The target was [Ribosomal protein bS18]-alanine N-acetyltransferase from Streptococcus.

Target sequence: MSPLTSQEVYSFLSQVYPSGSPWTEAMIARDLEREDTHFWTVYQGAVLAALCVVQDLAGEQEILQLGVLPAYRGQGLARDLLLSLPGGEPYFLEVRESNQAARRLYESIGFVELGRRPNYYQNPKEDAVLMKGDLHGREDHSGL

Starting nanobody, numbered sequentially: EVQLVESGGGLVQAGGSLRLSCVASGIIDSSTPLAWYRQPPGNERDWVATITKTKTYYADSVKGRFTVSRDNAKNTLYLQMNSLEPEDTATYYCWDTNNNIWGQGTLVTVSS

All structures and binding outcomes here were predicted by computer, not measured.

## Variant 1

Compared with the starting nanobody, the binder carrying P to W at position 33 and N to D at position 99 showed a large loss of predicted affinity. In CDR1, P33 had rested against target W40, while N99 in CDR3 had touched target M1. The variant could not be placed reliably on the target, and either swap might have been responsible. The starting nanobody remained the working design.

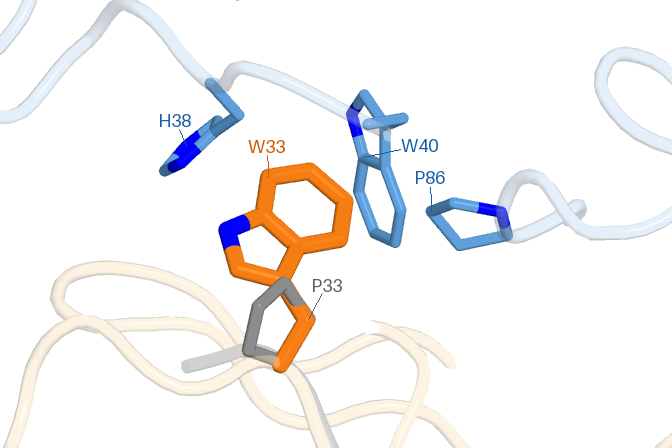
P to W at position 33, overlaid on the earlier pose, with the old side chain gray, the new one orange, and target H38, W40 and P86 blue. Only one of the repeated predictions is pictured each time, with dashes for its possible hydrogen bonds; the description keeps to bonds found in a majority of the models.

## Variant 2

Next came Y to R at position 57 with N to G at position 98. Relative to the working design, modelled affinity was sharply lowered. Y57 in CDR2 had hydrogen-bonded to target D56 and Q61 and lain against Q61, P86 and E89. N98 in CDR3 had hydrogen-bonded to target F39 and T41. With both the ring and the amide gone, no convincing complex emerged.

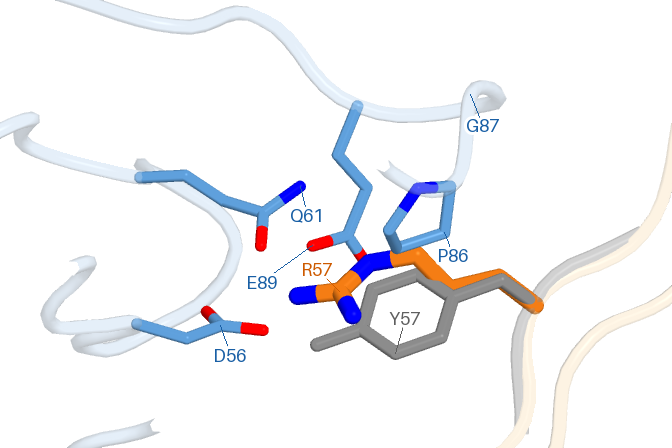
Y to R at position 57, overlaid on the earlier pose near target D56, Q61, P86 and E89.

## Variant 3

For D to L at position 29 with P to W at position 33, both in CDR1, binding was expected to fall steeply. Binder D29 had made no lasting contact, and the variant's placement was uncertain. Tryptophan at 33 may have been too bulky beside target W40, though it was never tested alone.

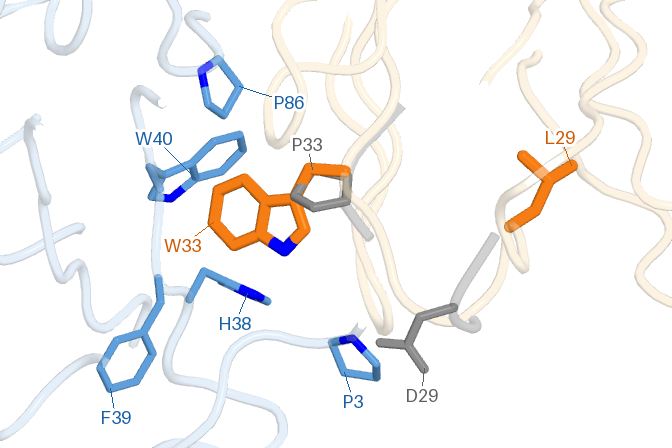
P to W at position 33 and D to L at position 29, overlaid on the earlier pose with target P3, H38 and W40.

## Variant 4

The variant with Y to N at position 57 and N to G at position 98 was predicted to be strongly affinity-lowering. It yielded no dependable structure. Asparagine can form hydrogen bonds but lacks the broad ring that had covered target P86. The glycine, shared with variant 2, could equally have explained both losses.

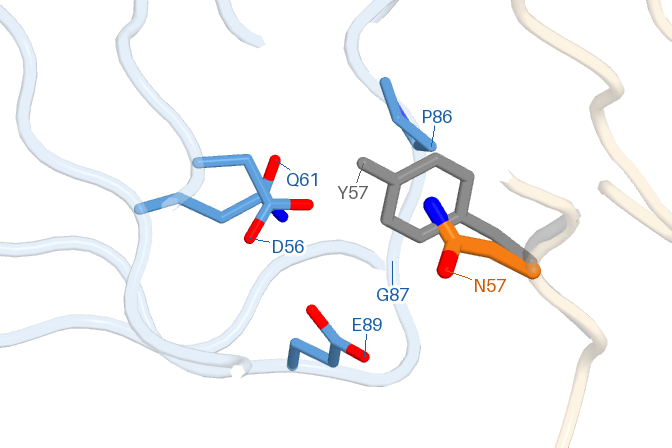
Y to N at position 57, overlaid on the earlier pose near target D56, Q61 and P86.

## Variant 5

The computation for T to I at position 97 gave much weaker binding. T97 in CDR3 had only grazed target W40, T41 and S84, yet the swap left no credible complex. Such light contacts did not explain so large a loss, although space may have been tight.

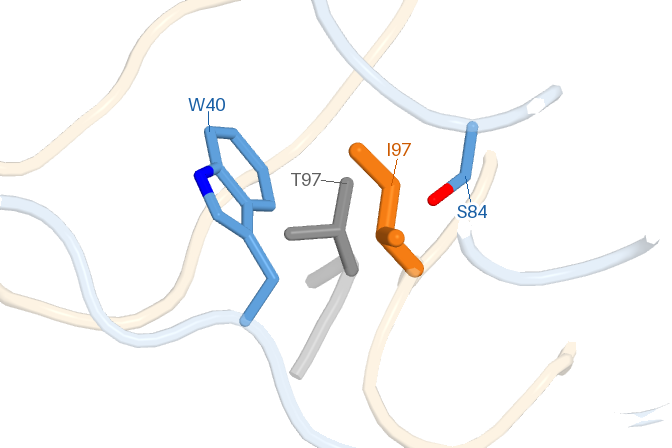
T to I at position 97, beside target W40 and S84.

## Variant 6

Against the working design, the binder carrying N to G at position 99 showed a loss of predicted affinity. Asparagine had leaned on target M1, whereas glycine scarcely reached it. Removing the side chain probably cost that packing and may also have loosened CDR3.

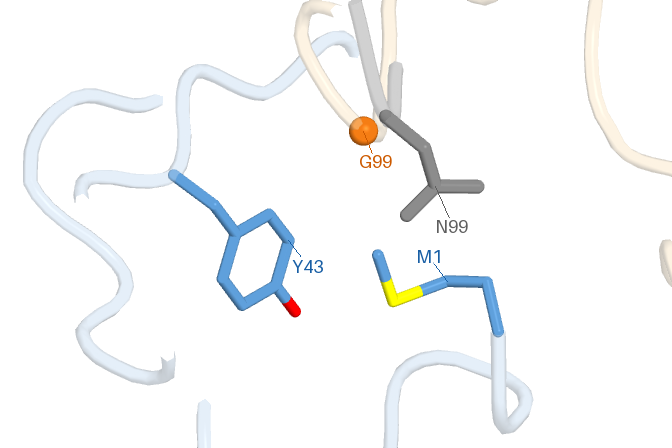
N to G at position 99, beside target M1 and Y43.

## Variant 7

With T to S at position 50 and N to D at position 98, modelled affinity dropped far below that of the working design. T50 in CDR2 had touched target P86, and binder N98 had hydrogen-bonded to the backbone of target F39. The new contacts could not be trusted. Serine gave up a methyl group and aspartate a hydrogen-bond donor, and either could have mattered.

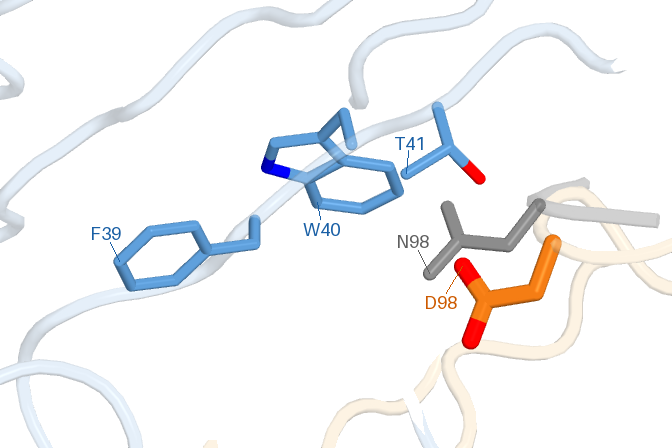
N to D at position 98, overlaid on the earlier pose near target F39, W40 and T41.

## Variant 8

For T to Q at position 52 with N to R at position 99, binding was expected to rise. T52 in CDR2 had touched only target W40. The longer glutamine kept that contact, reached H38 and hydrogen-bonded to the F39 backbone along the same target strand. Binder R99 met target M1, as asparagine had.

Elsewhere, binder T50 gained contact with target W40, and binder K53 and T54 formed hydrogen bonds to the target's L32 backbone and E35, respectively. Binder Y57 let go of target D56 and E89. Neither swap could be credited alone, and both entered the working design.

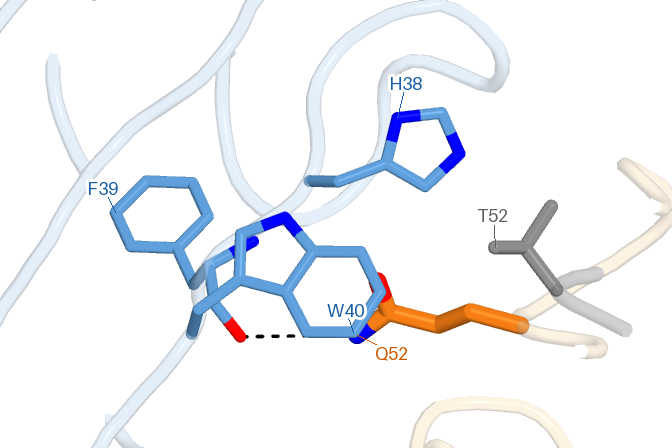
T to Q at position 52, beside target H38, F39 and W40.

## Variant 9

On its own, N to D at position 98 was predicted to be severely affinity-lowering. In the updated working design, N98 had nestled against target T41, with hydrogen bonding that included its backbone. The variant found no clear placement. Aspartate has nearly the same shape, so the missing amide donor or the added negative charge was the likely cause.

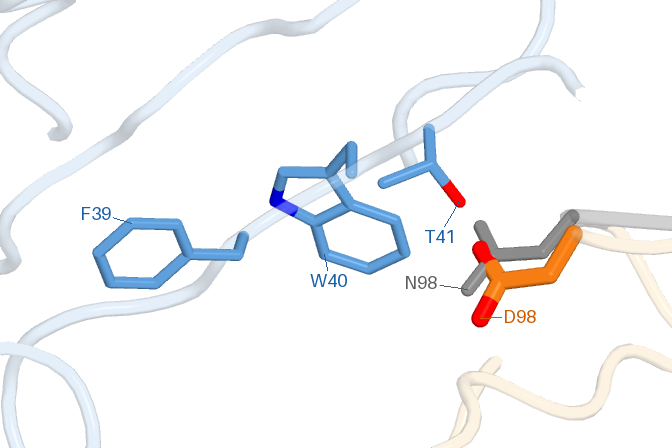
N to D at position 98, overlaid on the earlier pose beside target F39, W40 and T41.

## Variant 10

The calculation for Q to F at position 52 returned tighter binding. Glutamine's hydrogen bond to the target's F39 backbone disappeared, but phenylalanine lay against target H38, F39 and W40, and its backbone hydrogen-bonded to H38. Binder K53 also reached that histidine. A broad ring apparently suited this aromatic stretch better than a flexible amide, and F52 joined the working design.

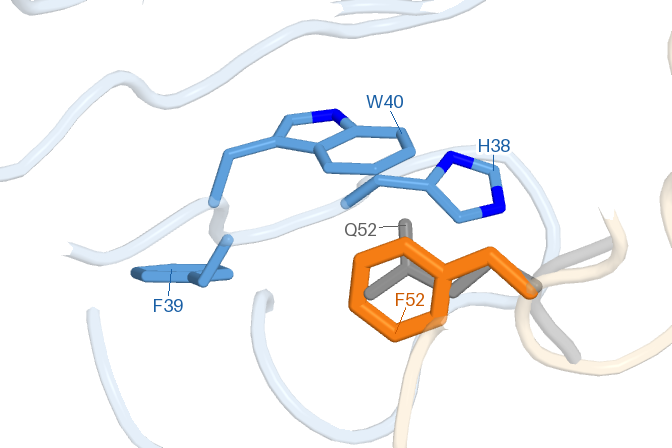
Q to F at position 52, beside target H38, F39 and W40.

## Variant 11

Compared with the working design, the binder carrying Y to Q at position 57 and T to S at position 97 lost much of its predicted affinity. Binder Y57 had still covered target P86, while binder T97 had brushed target W40, T41 and S84. Both swaps removed nonpolar surface, but their effects could not be separated, and no reliable complex resulted.

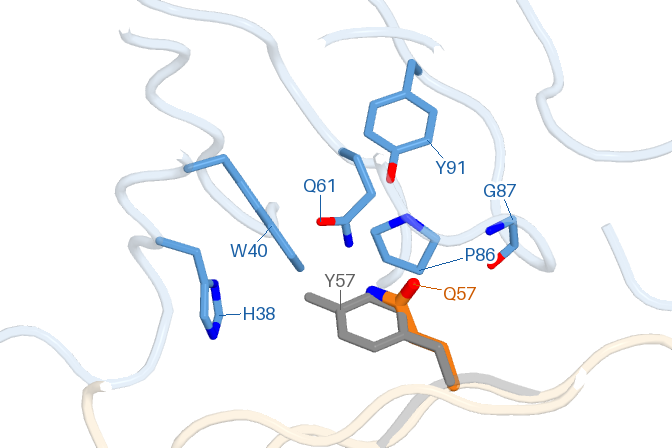
Y to Q at position 57, overlaid on the earlier pose near target Q61, P86 and G87.

## Variant 12

Here P to V at position 33 accompanied F to L at position 52. Modelled affinity was greatly lowered relative to the working design. Both original residues had pressed against target W40, and the variant had no well-defined placement. Since the replacements were also hydrophobic, shape or proline's rigidity may have mattered more than greasiness alone.

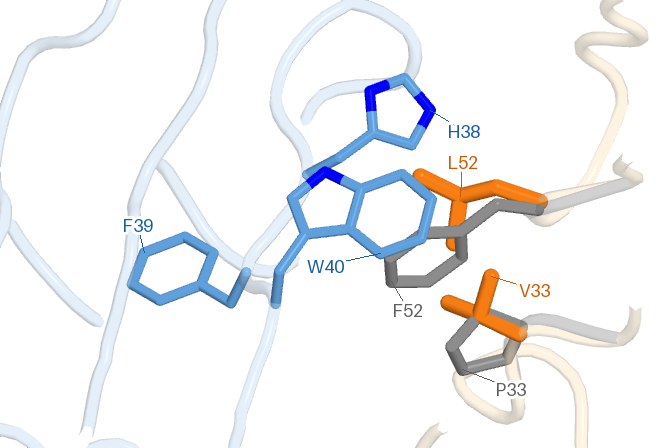
F to L at position 52 and P to V at position 33, overlaid on the earlier pose near target H38, F39 and W40.

## Variant 13

For T to I at position 97, now in a binder with F52 and R99, binding was again expected to fall sharply. Threonine had still only skimmed target W40, T41 and S84, and isoleucine again left the complex unresolved. The repeat suggested that threonine's size or hydroxyl mattered, perhaps for the shape of CDR3.

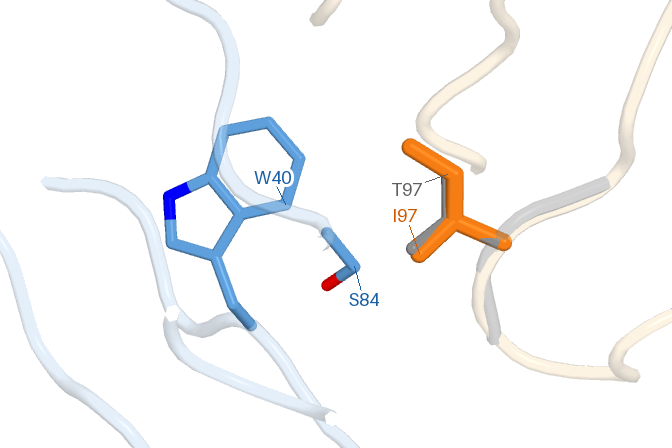
T to I at position 97, overlaid on the earlier pose near target W40 and S84.

## Variant 14

The variant with N to L at position 100 was predicted to be affinity-enhancing. N100 in CDR3 had lacked a steady partner, whereas leucine settled against target V42 on a strand and D80 on a helix. It probably helped by burying nonpolar surface between them.

Binder Y37 and W95 also gained hydrogen bonds to the target's L83 backbone and S84, respectively, and binder T97 closed onto S84. In exchange, binder T50, K53 and T54 lost their respective contacts with target P86, L32 and E35. L100 was carried into the working design.

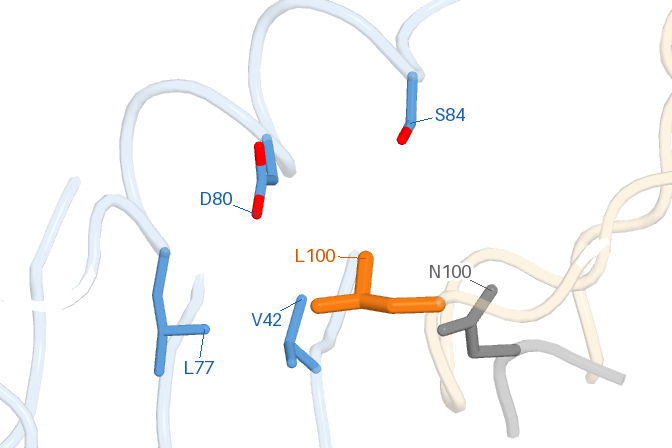
N to L at position 100, beside target V42, L77, D80 and S84.

## Variant 15

Computed binding for Y to I at position 57 was far weaker. Tyrosine had rested on target P86, and with isoleucine the binder could not be positioned with confidence. This swap isolated position 57. Flat aromatic rings stack well on proline, which may explain why a branched aliphatic side chain was a poor substitute.

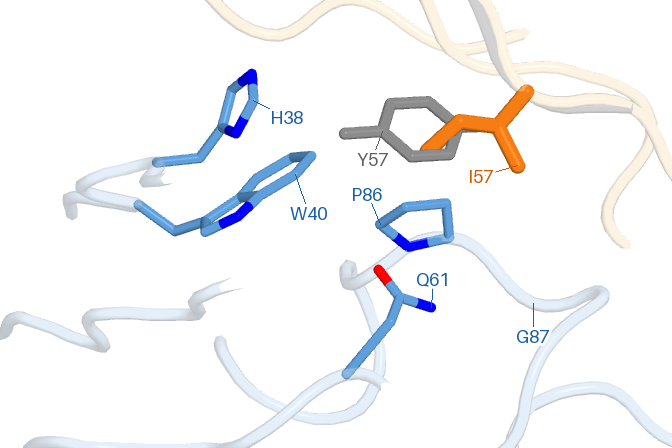
Y to I at position 57, overlaid on the earlier pose near target Q61, P86 and G87.

## Variant 16

Set against the working design, the binder carrying N to Y at position 98 and R to P at position 99 showed a large loss of predicted affinity. Binder N98 had hydrogen-bonded to target T41 and lain against Y43, pairing backbone to backbone with it, while binder R99 had touched target M1. No trustworthy arrangement remained. Tyrosine may have crowded the strand, or proline may have distorted the loop.

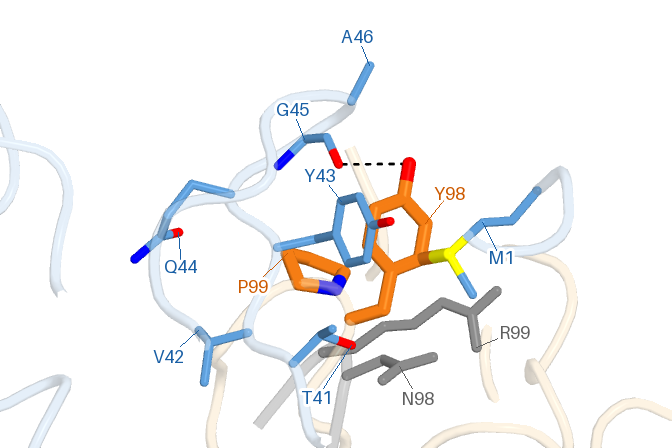
N to Y at position 98 and R to P at position 99, beside target M1, T41 and Y43.

## Variant 17

With L to F at position 100, modelled affinity was lowered relative to the working design. Phenylalanine still met target V42 and D80, but binder Y37 and W95 lost their hydrogen bonds to target L83 and S84. Binder T50 and K53 regained target P86 and L32, respectively, and binder K55 formed a salt bridge with target E89. The larger ring may have nudged the nanobody away from the helix, and leucine was kept.

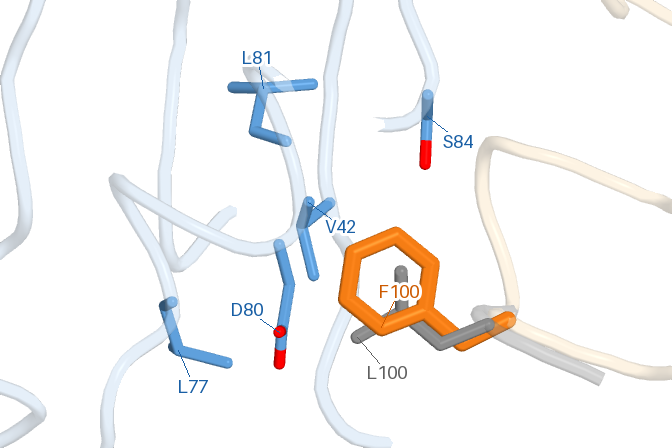
L to F at position 100, beside target V42, D80 and S84.

## What the predictions favored

The best design was variant 14, with far stronger predicted binding than the start and a confidently modelled interface. It carried T to F at position 52, N to R at position 99 and N to L at position 100.

Final sequence: EVQLVESGGGLVQAGGSLRLSCVASGIIDSSTPLAWYRQPPGNERDWVATIFKTKTYYADSVKGRFTVSRDNAKNTLYLQMNSLEPEDTATYYCWDTNRLIWGQGTLVTVSS

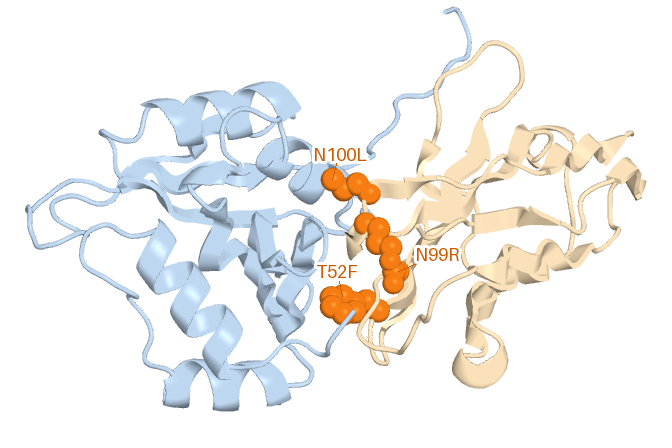
The whole final complex, with the target pale blue, the binder pale orange and the side chains that differ from the start as orange spheres.

The predictions favored an aromatic ring at binder position 52 against target H38, F39 and W40, and tyrosine at 57 over target P86. In CDR3 they favored a small polar threonine at 97, a neutral amide at 98 beside target T41, and leucine at 100 against target V42 and D80. Position 99 seemed to need a side chain reaching target M1, although arginine's own contribution was never isolated. Around these, binder P33 and T50 touched target W40, framework W47 covered target P86, G87 and H136, and binder Y37 and W95 hydrogen-bonded to the target helix.

The single swaps to avoid, by these predictions, were isoleucine at 57 or 97, aspartate at 98, glycine at 99 and phenylalanine in place of leucine at 100. Replacing binder P33 also looked risky, though that evidence came only from paired swaps.